The target is an AraC family transcriptional regulator from Bacteroidota: MNVEICLKGYLENRIVQAMDFIEKNYAEKIYLEDIAMEACLSKYHFIRIFKEINGITPHQYLTSVRIEKAKRLLEIEVAVAEVCFAVGFESITSFSMLFKRAAGVSPSFYLRQKDS

The starting antibody Fv, with VH and VL each numbered sequentially: VH: QVQLVQSGAEVKKPGASVKVSCKASGYIFRFQGINWVRQAPGQGLEWMGWIRPRDGTTNYAQKVQGRVTMTADTSTSTAYMDLRSLRSDDTAVYYCARLNMWNFLERLDVWGQGTTVTVSS VL: DIVMTQTPLSLSVTPGQPASISCKSSQSYSDSDGDANFYWYLQKPGQPPQLLIYKVSNRASGVPDRFSGSGSGTDFTLKISRVEAEDVGIYYCMQDFRSRYTFGQGTKVEIK

Predicted starting complex, target first:
């Protein structure tokens, strides 16, 4: 197995570990350096490799995880303000804007809708 | 590049089960969803459900609830759809499709080639 | 349950002429700005479906600009400005409602 193939597998594994860290800790305040440290990479190398492999930044991934968890909580009728802070947002306004971008409707509208 | 390759055609009798596989390549499998959609002969598309490989979370269409189990093996980058208690109206082509969730633009962007399942007595 | 109703169910088009397909949802999903999770797919003969339009009006990668989507509330439209031979197939609308998906019954587009 040549060095280039081994290095590619190594880097992919580090990015997967960073994504697992984000998924485990999404509700917490997360700094990019903490994410990179979990991948055992420098901050700048981590961002570049993460984006090359995934097509999005680590912050974009964190936000996507938070929004997905928020959808699940709204579907079991947890109140909007409680959902916002439970998934790690510090601002209801910021949460509502990002949620609407992803789901097409406000969190309040999403909460009021029910599966038939 | 990004590719979903499904298992081969199956012929089953009523009451049997079928397990269709969907092997992903060209992306990190555990972090994107897999949907299953079927198409009966001469009919339209019918959503069956999805799985999120990263945590095994599933959501099943009401019509197949209780008869379907969707699983994923992240070590082989393979999703599975197991449909039990087969009936003749389960005869269809079964597709897997990747739910791309990046940039909050959720979409079924890559589809497998389809697996024909025929249920006949 | 949401029902997606497409009209027409079949469309025969002279090459180079426009085509328009309507899709009506039984339930409105959008609250103010109309950016529903609404999609269009094309299934060419003998092929799996392929994504054409996502989020009402955004073309998927590699989709020609002759395809456009629009709509709001319960009413959505796919337009093809100039139908080409490669556009034949069955077109499906799809809606994502709280992470559950519903397809329309399909519209067959043929060249006459």

All structures and binding outcomes here are computational predictions, and none comes from an assay.

## Trial 1: Two glycines in VL

VL Ser30Gly changes a CDR-L1 serine that grazes target Val105 and Phe109, while VL Ser99Gly changes a CDR-L3 serine that hydrogen-bonds to target Arg72. Relative to the starting design, our first template, the pair makes the Fv a poorer predicted binder. No reliable pose emerges. A lost hydrogen bond or floppier loops could be responsible, and the template stays.

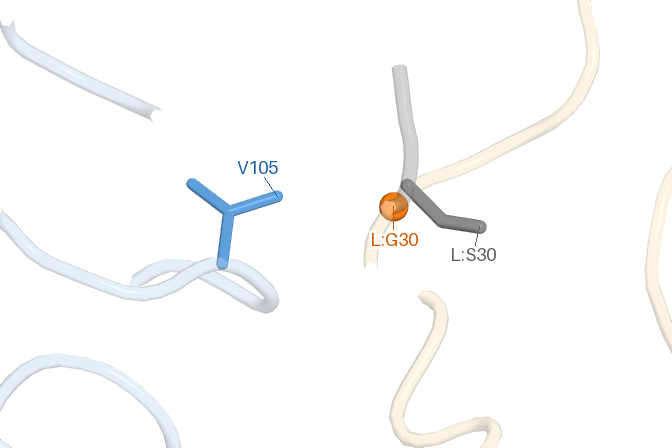
VL Ser30Gly near target Val105, with the old side chain in gray, the new residue in orange and the target in blue. Only one of the repeated predictions is pictured each time, with dashes for its possible hydrogen bonds; the text counts only contacts that most of the models share.

## Trial 2: VH Arg30Tyr

In CDR-H1, VH Arg30 forms a salt bridge with target Asp20. The Arg30Tyr variant is predicted to be strongly affinity-lowering and is dropped. Its binding geometry is uncertain, but a bulky, uncharged ring plausibly makes a poor neighbor for the acidic side chain.

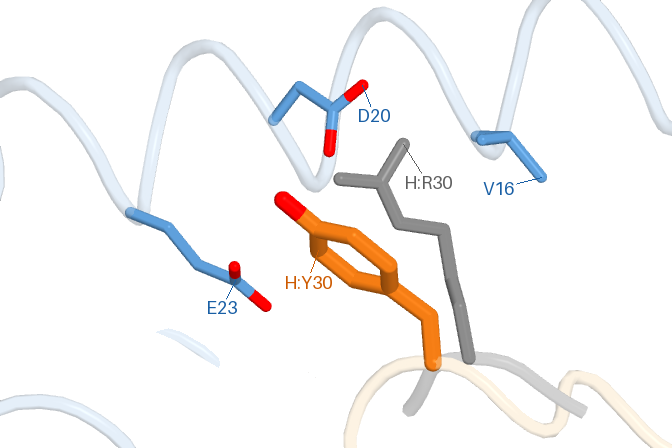
VH Arg30Tyr with target Val16, Asp20 and Glu23.

## Trial 3: VH Ile28Met and VL Ser32Arg

VH Ile28 rests against target Val16, and VL Ser32 just reaches target Lys100. With Ile28Met and Ser32Arg, the modelled interface binds worse, and the Fv cannot be placed with confidence. Arginine may repel the lysine, or flexible methionine may pack less neatly than isoleucine. Neither is kept.

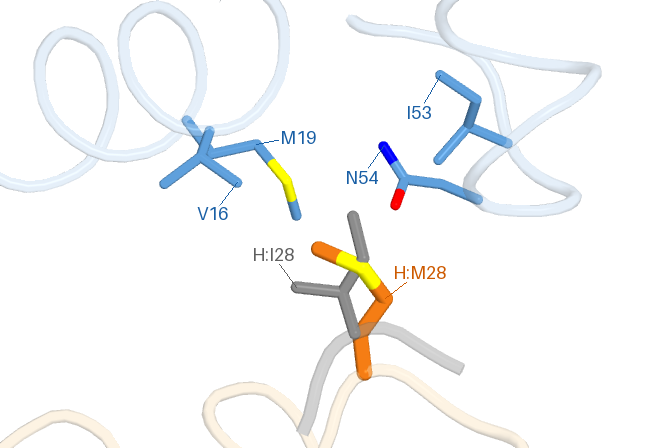
VH Ile28Met with target Val16, Met19, Ile53 and Asn54.

## Trial 4: Two VH phenylalanines

VH Phe31Ile replaces a ring lying against target Val16, Met19 and Tyr61. VH Phe104Pro replaces another, in CDR-H3, that contacts target Thr63, Ser64, Arg101 and Ala102. The variant is expected to bind less strongly than the template and is set aside. There is no dependable structure to inspect, though both substitutions give up aromatic surface and proline could also distort its loop.

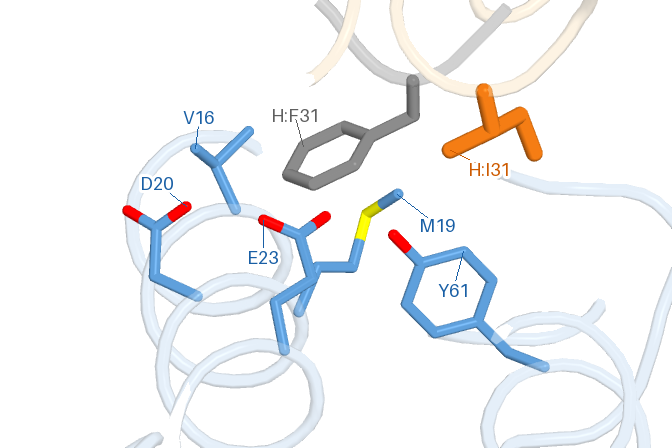
VH Phe31Ile with target Val16, Met19 and Tyr61 among its neighbors.

## Trial 5: VL Ser30Ile and Ser32Asp

These serines make only glancing contact, VL Ser30 with target Val105 and Phe109, and VL Ser32 with target Lys100. The short prediction for Ser30Ile with Ser32Asp: likely worse binding, so the template stands. Aspartate near lysine looks attractive on paper, but the pose is unresolved and the contacts do not explain the result.

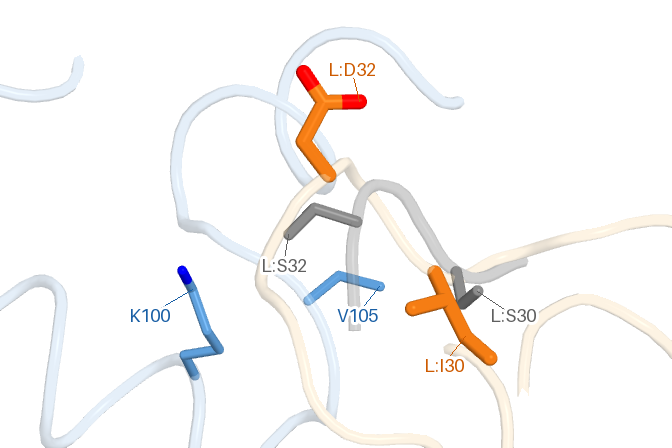
VL Ser30Ile and Ser32Asp with target Lys100 and Val105.

## Trial 6: VL Ser32Tyr

This time VL Ser32, at the edge of target Lys100, changes alone. The Fv bearing Ser32Tyr underperforms the template in predicted binding and is not kept. It yields no trustworthy complex. Since variants with arginine, aspartate and tyrosine here all fall behind, the loop may prefer a small residue, although only tyrosine is tested in isolation.

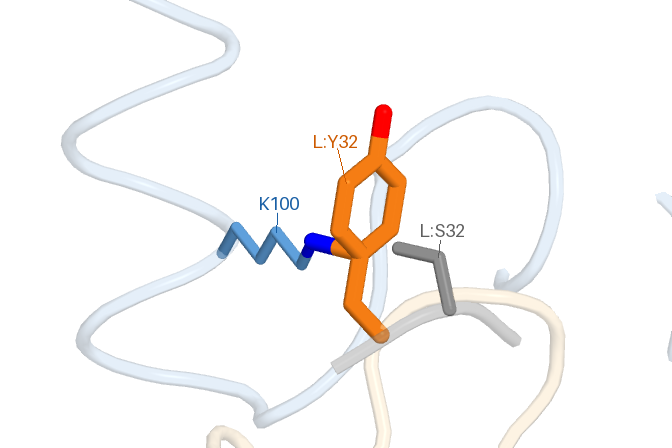
VL Ser32Tyr beside target Lys100.

## Trial 7: VH Phe31Tyr and VL Ser30Asp

VH Phe31Tyr adds a hydroxyl to the ring touching target Val16, Met19 and Tyr61, and VL Ser30Asp puts a charge near target Val105 and Phe109. Together they make the Fv a poorer predicted binder than the template, which remains in place. With no clear pose, one guess is that polar groups are costly to bury against these largely nonpolar patches.

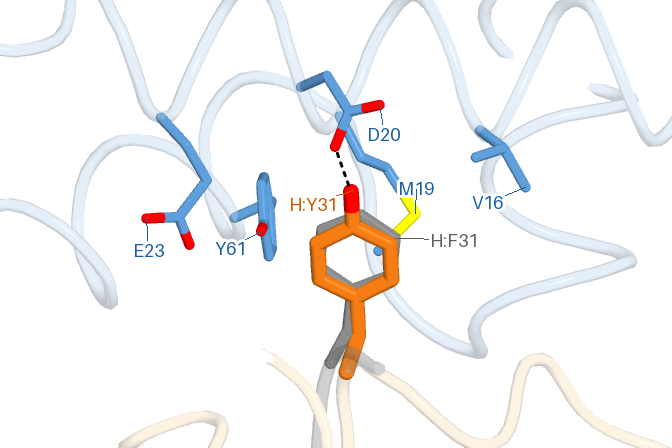
VH Phe31Tyr with target Val16, Met19, Asp20, Glu23 and Tyr61.

## Trial 8: VH Arg30Leu and VL Ser30Asp

VH Arg30Leu replaces the salt-bridge partner of target Asp20, alongside the same VL Ser30Asp near target Val105 and Phe109. This variant is computed to be sharply affinity-lowering and is discarded. No convincing complex forms in the model. The drop echoes Arg30Tyr and suggests that hydrophobic bulk is unwelcome at VH position 30, though the VL substitution may contribute.

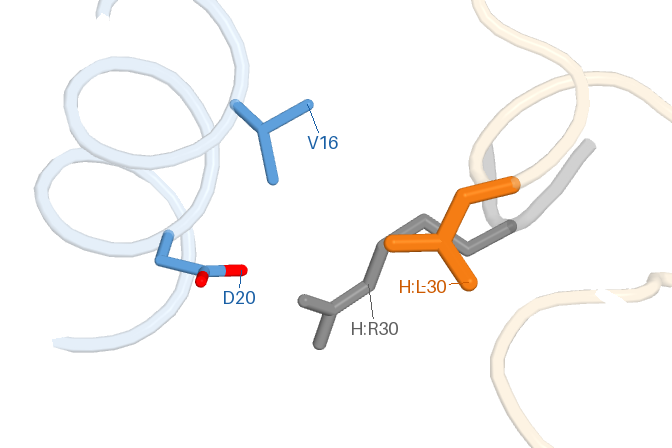
VH Arg30Leu with target Val16 and Asp20.

## Trial 9: VH Phe104Asn and VL Lys55Ser

VH Phe104 sits against target Thr63, Ser64, Arg101 and Ala102, while VL Lys55, in CDR-L2, hydrogen-bonds to the backbone of the last two. With Phe104Asn and Lys55Ser, the modelled interface binds far worse, and the template is unchanged. The new contacts cannot be read reliably. Both substitutions shorten side chains that hold the same stretch of target, probably loosening that grip.

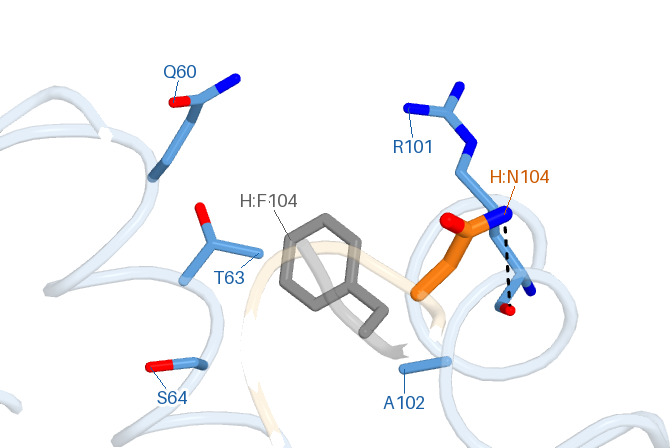
VH Phe104Asn with target Gln60, Thr63, Ser64, Arg101 and Ala102.

## Trial 10: VL Asp31Glu

In CDR-L1, VL Asp31 forms a salt bridge with target Lys100, hydrogen-bonds to the side chain and backbone of target Ser106, and leans on target Phe109. The Asp31Glu variant is predicted to bind more strongly than the template and takes its place.

Glutamate keeps the Ser106 side-chain bond and the Phe109 packing, but this model shows neither the salt bridge nor the backbone bond. The contacts alone therefore do not explain the gain. Perhaps the extra methylene lets the loop sit more comfortably.

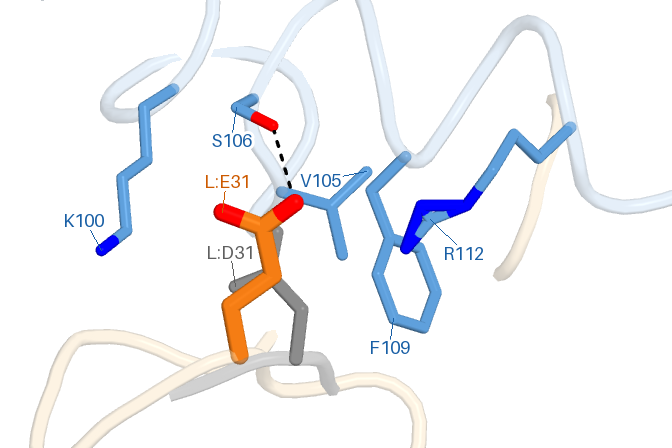
VL Asp31Glu with target Lys100, Val105, Ser106, Phe109 and Arg112.

## Trial 11: VL Gly34Ser

VL Gly34 lies in CDR-L1 and has no lasting contact with the target. In brief, the prediction for Gly34Ser is likely no change. Serine also stays clear of the target, which may be why it matters so little, although VL Glu31 picks up a hydrogen bond to the backbone of target Ser106. The template keeps glycine.

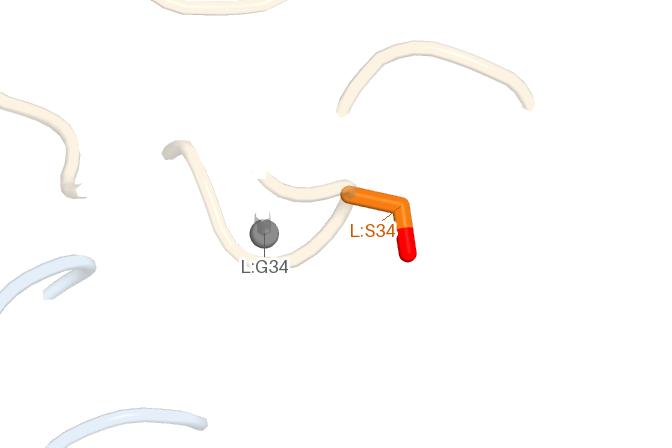
VL Gly34Ser, with no target residue close enough to draw.

## Trial 12: VH Arg30Asn and VL Glu31Tyr

VH Arg30Asn replaces the arginine paired with target Asp20, and VL Glu31Tyr replaces the glutamate touching target Ser106 and Phe109. In predicted binding, the Fv bearing both performs about like the template, which is retained.

The asparagine makes no steady contact, and the tyrosine lies against target Lys100. Elsewhere, VH Arg54 gains packing with target Asp20, VL Tyr29 with target Val105, and VL Arg98 with target Lys114. The VH Arg30 salt bridge thus seems dispensable here, either because a small polar replacement is tolerated or because the new contacts compensate.

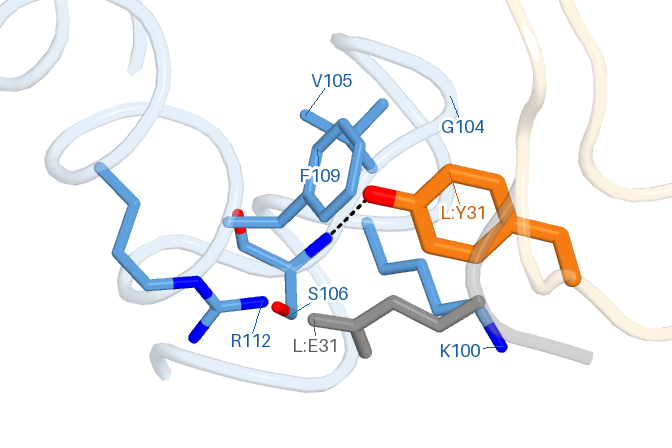
VL Glu31Tyr with nearby target residues including Lys100, Ser106 and Phe109.

## Trial 13: VL Ser28Asn and Ser99Ile

VL Ser28 brushes target Phe109, and VL Ser99 hydrogen-bonds to target Arg72. Relative to the template, Ser28Asn with Ser99Ile gives a much poorer predicted binder, so neither carries forward. The model finds no settled arrangement. Isoleucine swaps a hydroxyl for branched bulk beside a charged residue, a plausible cause that cannot be separated from the effect of Ser28Asn.

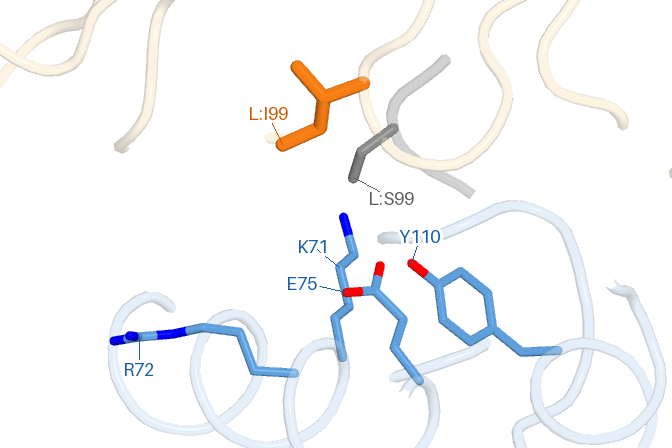
VL Ser99Ile with target Lys71, Arg72, Glu75 and Tyr110.

## Trial 14: VH Arg52Tyr and Met101Trp

VH Arg52, in CDR-H2, forms a salt bridge with target Glu68 but also sits near the like charge of target Arg72. VH Met101, in CDR-H3, only skims target Ser64 and Glu68. The variant with Arg52Tyr and Met101Trp is predicted to be affinity-enhancing and becomes the template.

Tyrosine packs against and hydrogen-bonds to target Glu23, while tryptophan covers target Glu68. The VH Trp102 backbone gains a bond to target Ser64, and VH Phe104 trades target Thr63 for Ile67. On the debit side, target Lys71 loses its salt bridge with VH Glu106 and now lies near VH Arg107. Added aromatic packing and less repulsion from Arg72 probably outweigh these costs, but neither substitution can be credited alone.

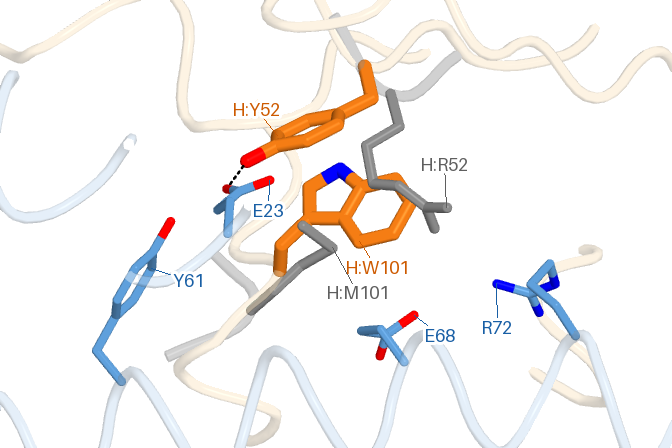
VH Arg52Tyr and Met101Trp with target Glu23, Tyr61, Glu68 and Arg72.

## Trial 15: VL Glu31Asp and Ser99Gly

In the current template, VL Glu31 forms a salt bridge with target Lys100 as well as contacting Ser106 and Phe109. VL Ser99 still bonds to target Arg72. With Glu31Asp and Ser99Gly, the interface is computed to bind far worse, and the template stays.

Aspartate touches target Val105 and Phe109 and keeps the Ser106 backbone bond, but lacks the salt bridge and the Ser106 side-chain bond. Glycine loses hold of Arg72. Both losses may count, consistent with trials 1, 10 and 13.

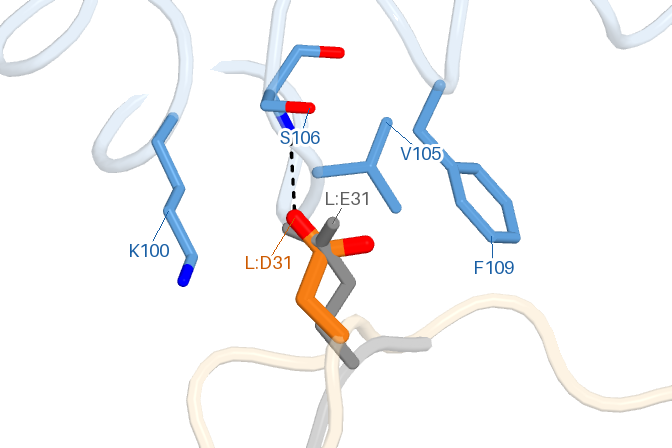
VL Glu31Asp with target Lys100, Val105, Ser106 and Phe109.

## Trial 16: VH Ile28Leu and Gly33Tyr

In CDR-H1, VH Ile28 now touches target Glu12, Val16 and Ile53, whereas VH Gly33 has no stable contact. The variant with Ile28Leu and Gly33Tyr is expected to bind much more strongly than the template and replaces it.

Leucine nestles against target Val16, Met19 and Ile53, and tyrosine both packs against and hydrogen-bonds to target Glu68. VH Trp101 extends onto target Tyr61 and Ser64, and VH Phe31 reaches target Asp20. Meanwhile, VH Trp102 loses its bond to Ser64, and VH Phe104 leaves target Ser64 and Ile67. Filling unused space with tyrosine is an appealing explanation, though leucine's fit may matter too.

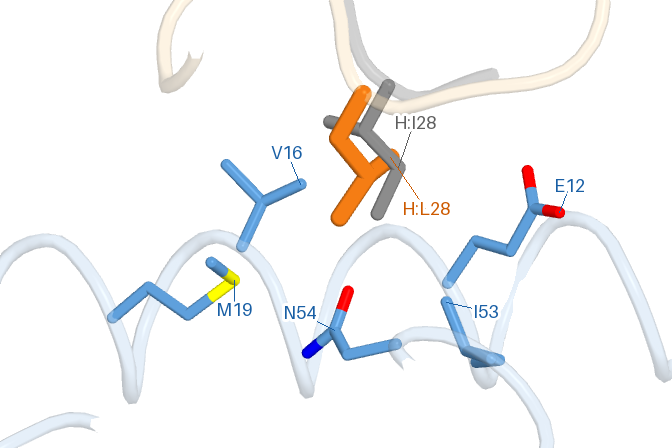
VH Ile28Leu with target Glu12, Val16, Met19, Ile53 and Asn54.

## Trial 17: VH Phe104Tyr

VH Phe104Tyr adds a hydroxyl to the ring now resting on target Thr63, Leu98, Arg101 and Ala102. The Fv bearing it is predicted to perform much like the template, so phenylalanine stays. Tyrosine keeps these contacts except Leu98, while VH Leu28 slips off target Ile53 and VL Arg98 off target Lys114. The shared aromatic ring appears to do most of the work.

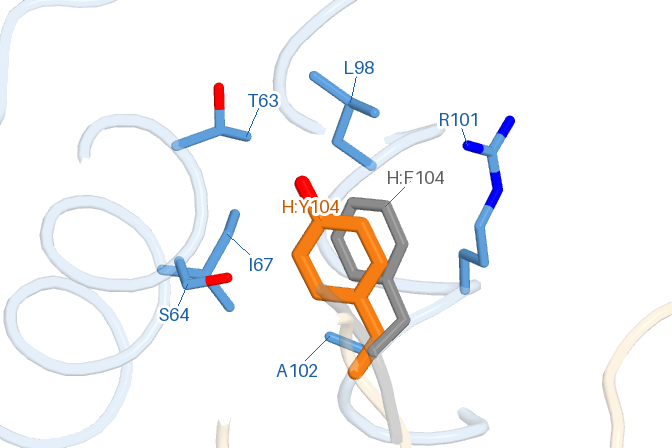
VH Phe104Tyr with target residues including Thr63, Leu98, Arg101 and Ala102.

## The resulting design

The best of the series is the trial 16 variant, predicted to bind far better than the start. It carries VH Ile28Leu, Gly33Tyr, Arg52Tyr and Met101Trp, plus VL Asp31Glu.

Its sequence: VH: QVQLVQSGAEVKKPGASVKVSCKASGYLFRFQYINWVRQAPGQGLEWMGWIYPRDGTTNYAQKVQGRVTMTADTSTSTAYMDLRSLRSDDTAVYYCARLNWWNFLERLDVWGQGTTVTVSS VL: DIVMTQTPLSLSVTPGQPASISCKSSQSYSESDGDANFYWYLQKPGQPPQLLIYKVSNRASGVPDRFSGSGSGTDFTLKISRVEAEDVGIYYCMQDFRSRYTFGQGTKVEIK

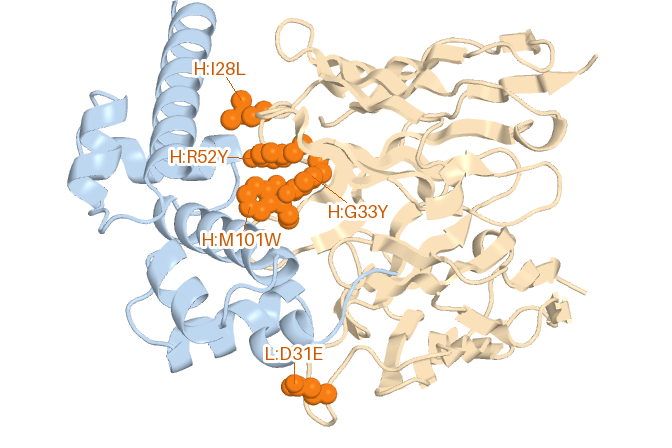
The final complex, with the target in pale blue, the Fv in pale orange and side chains that differ from the start as orange spheres.

## What this target wants

On VH, the predictions favor hydrophobic and aromatic packing. Leu28, Phe31 and Trp102 cover the target patch around Val16, Met19 and Tyr61, and either phenylalanine or tyrosine at VH position 104 suits target Arg101 and Ala102. Around target Glu23 and Glu68, they favor VH Tyr52, Tyr33 and Trp101, with the tyrosines supplying hydrogen bonds as well as surface. Each of those three is tested only as part of a pair.

On VL, the favored contacts are more polar. Glutamate is preferred to aspartate at position 31, facing target Lys100 and Ser106. VL Lys55 holds the target backbone, VL Ser99 meets target Arg72, and VL Arg98, never varied here, pairs with target Asp115.

The predictions argue against hydrophobic bulk at VH position 30, where arginine or possibly a small polar residue fits, and against tyrosine at VL position 32. More tentatively, because the evidence comes from paired substitutions, they favor keeping VH Phe31, the ring at VH position 104, VL Lys55 and the small serines at VL positions 30 and 99.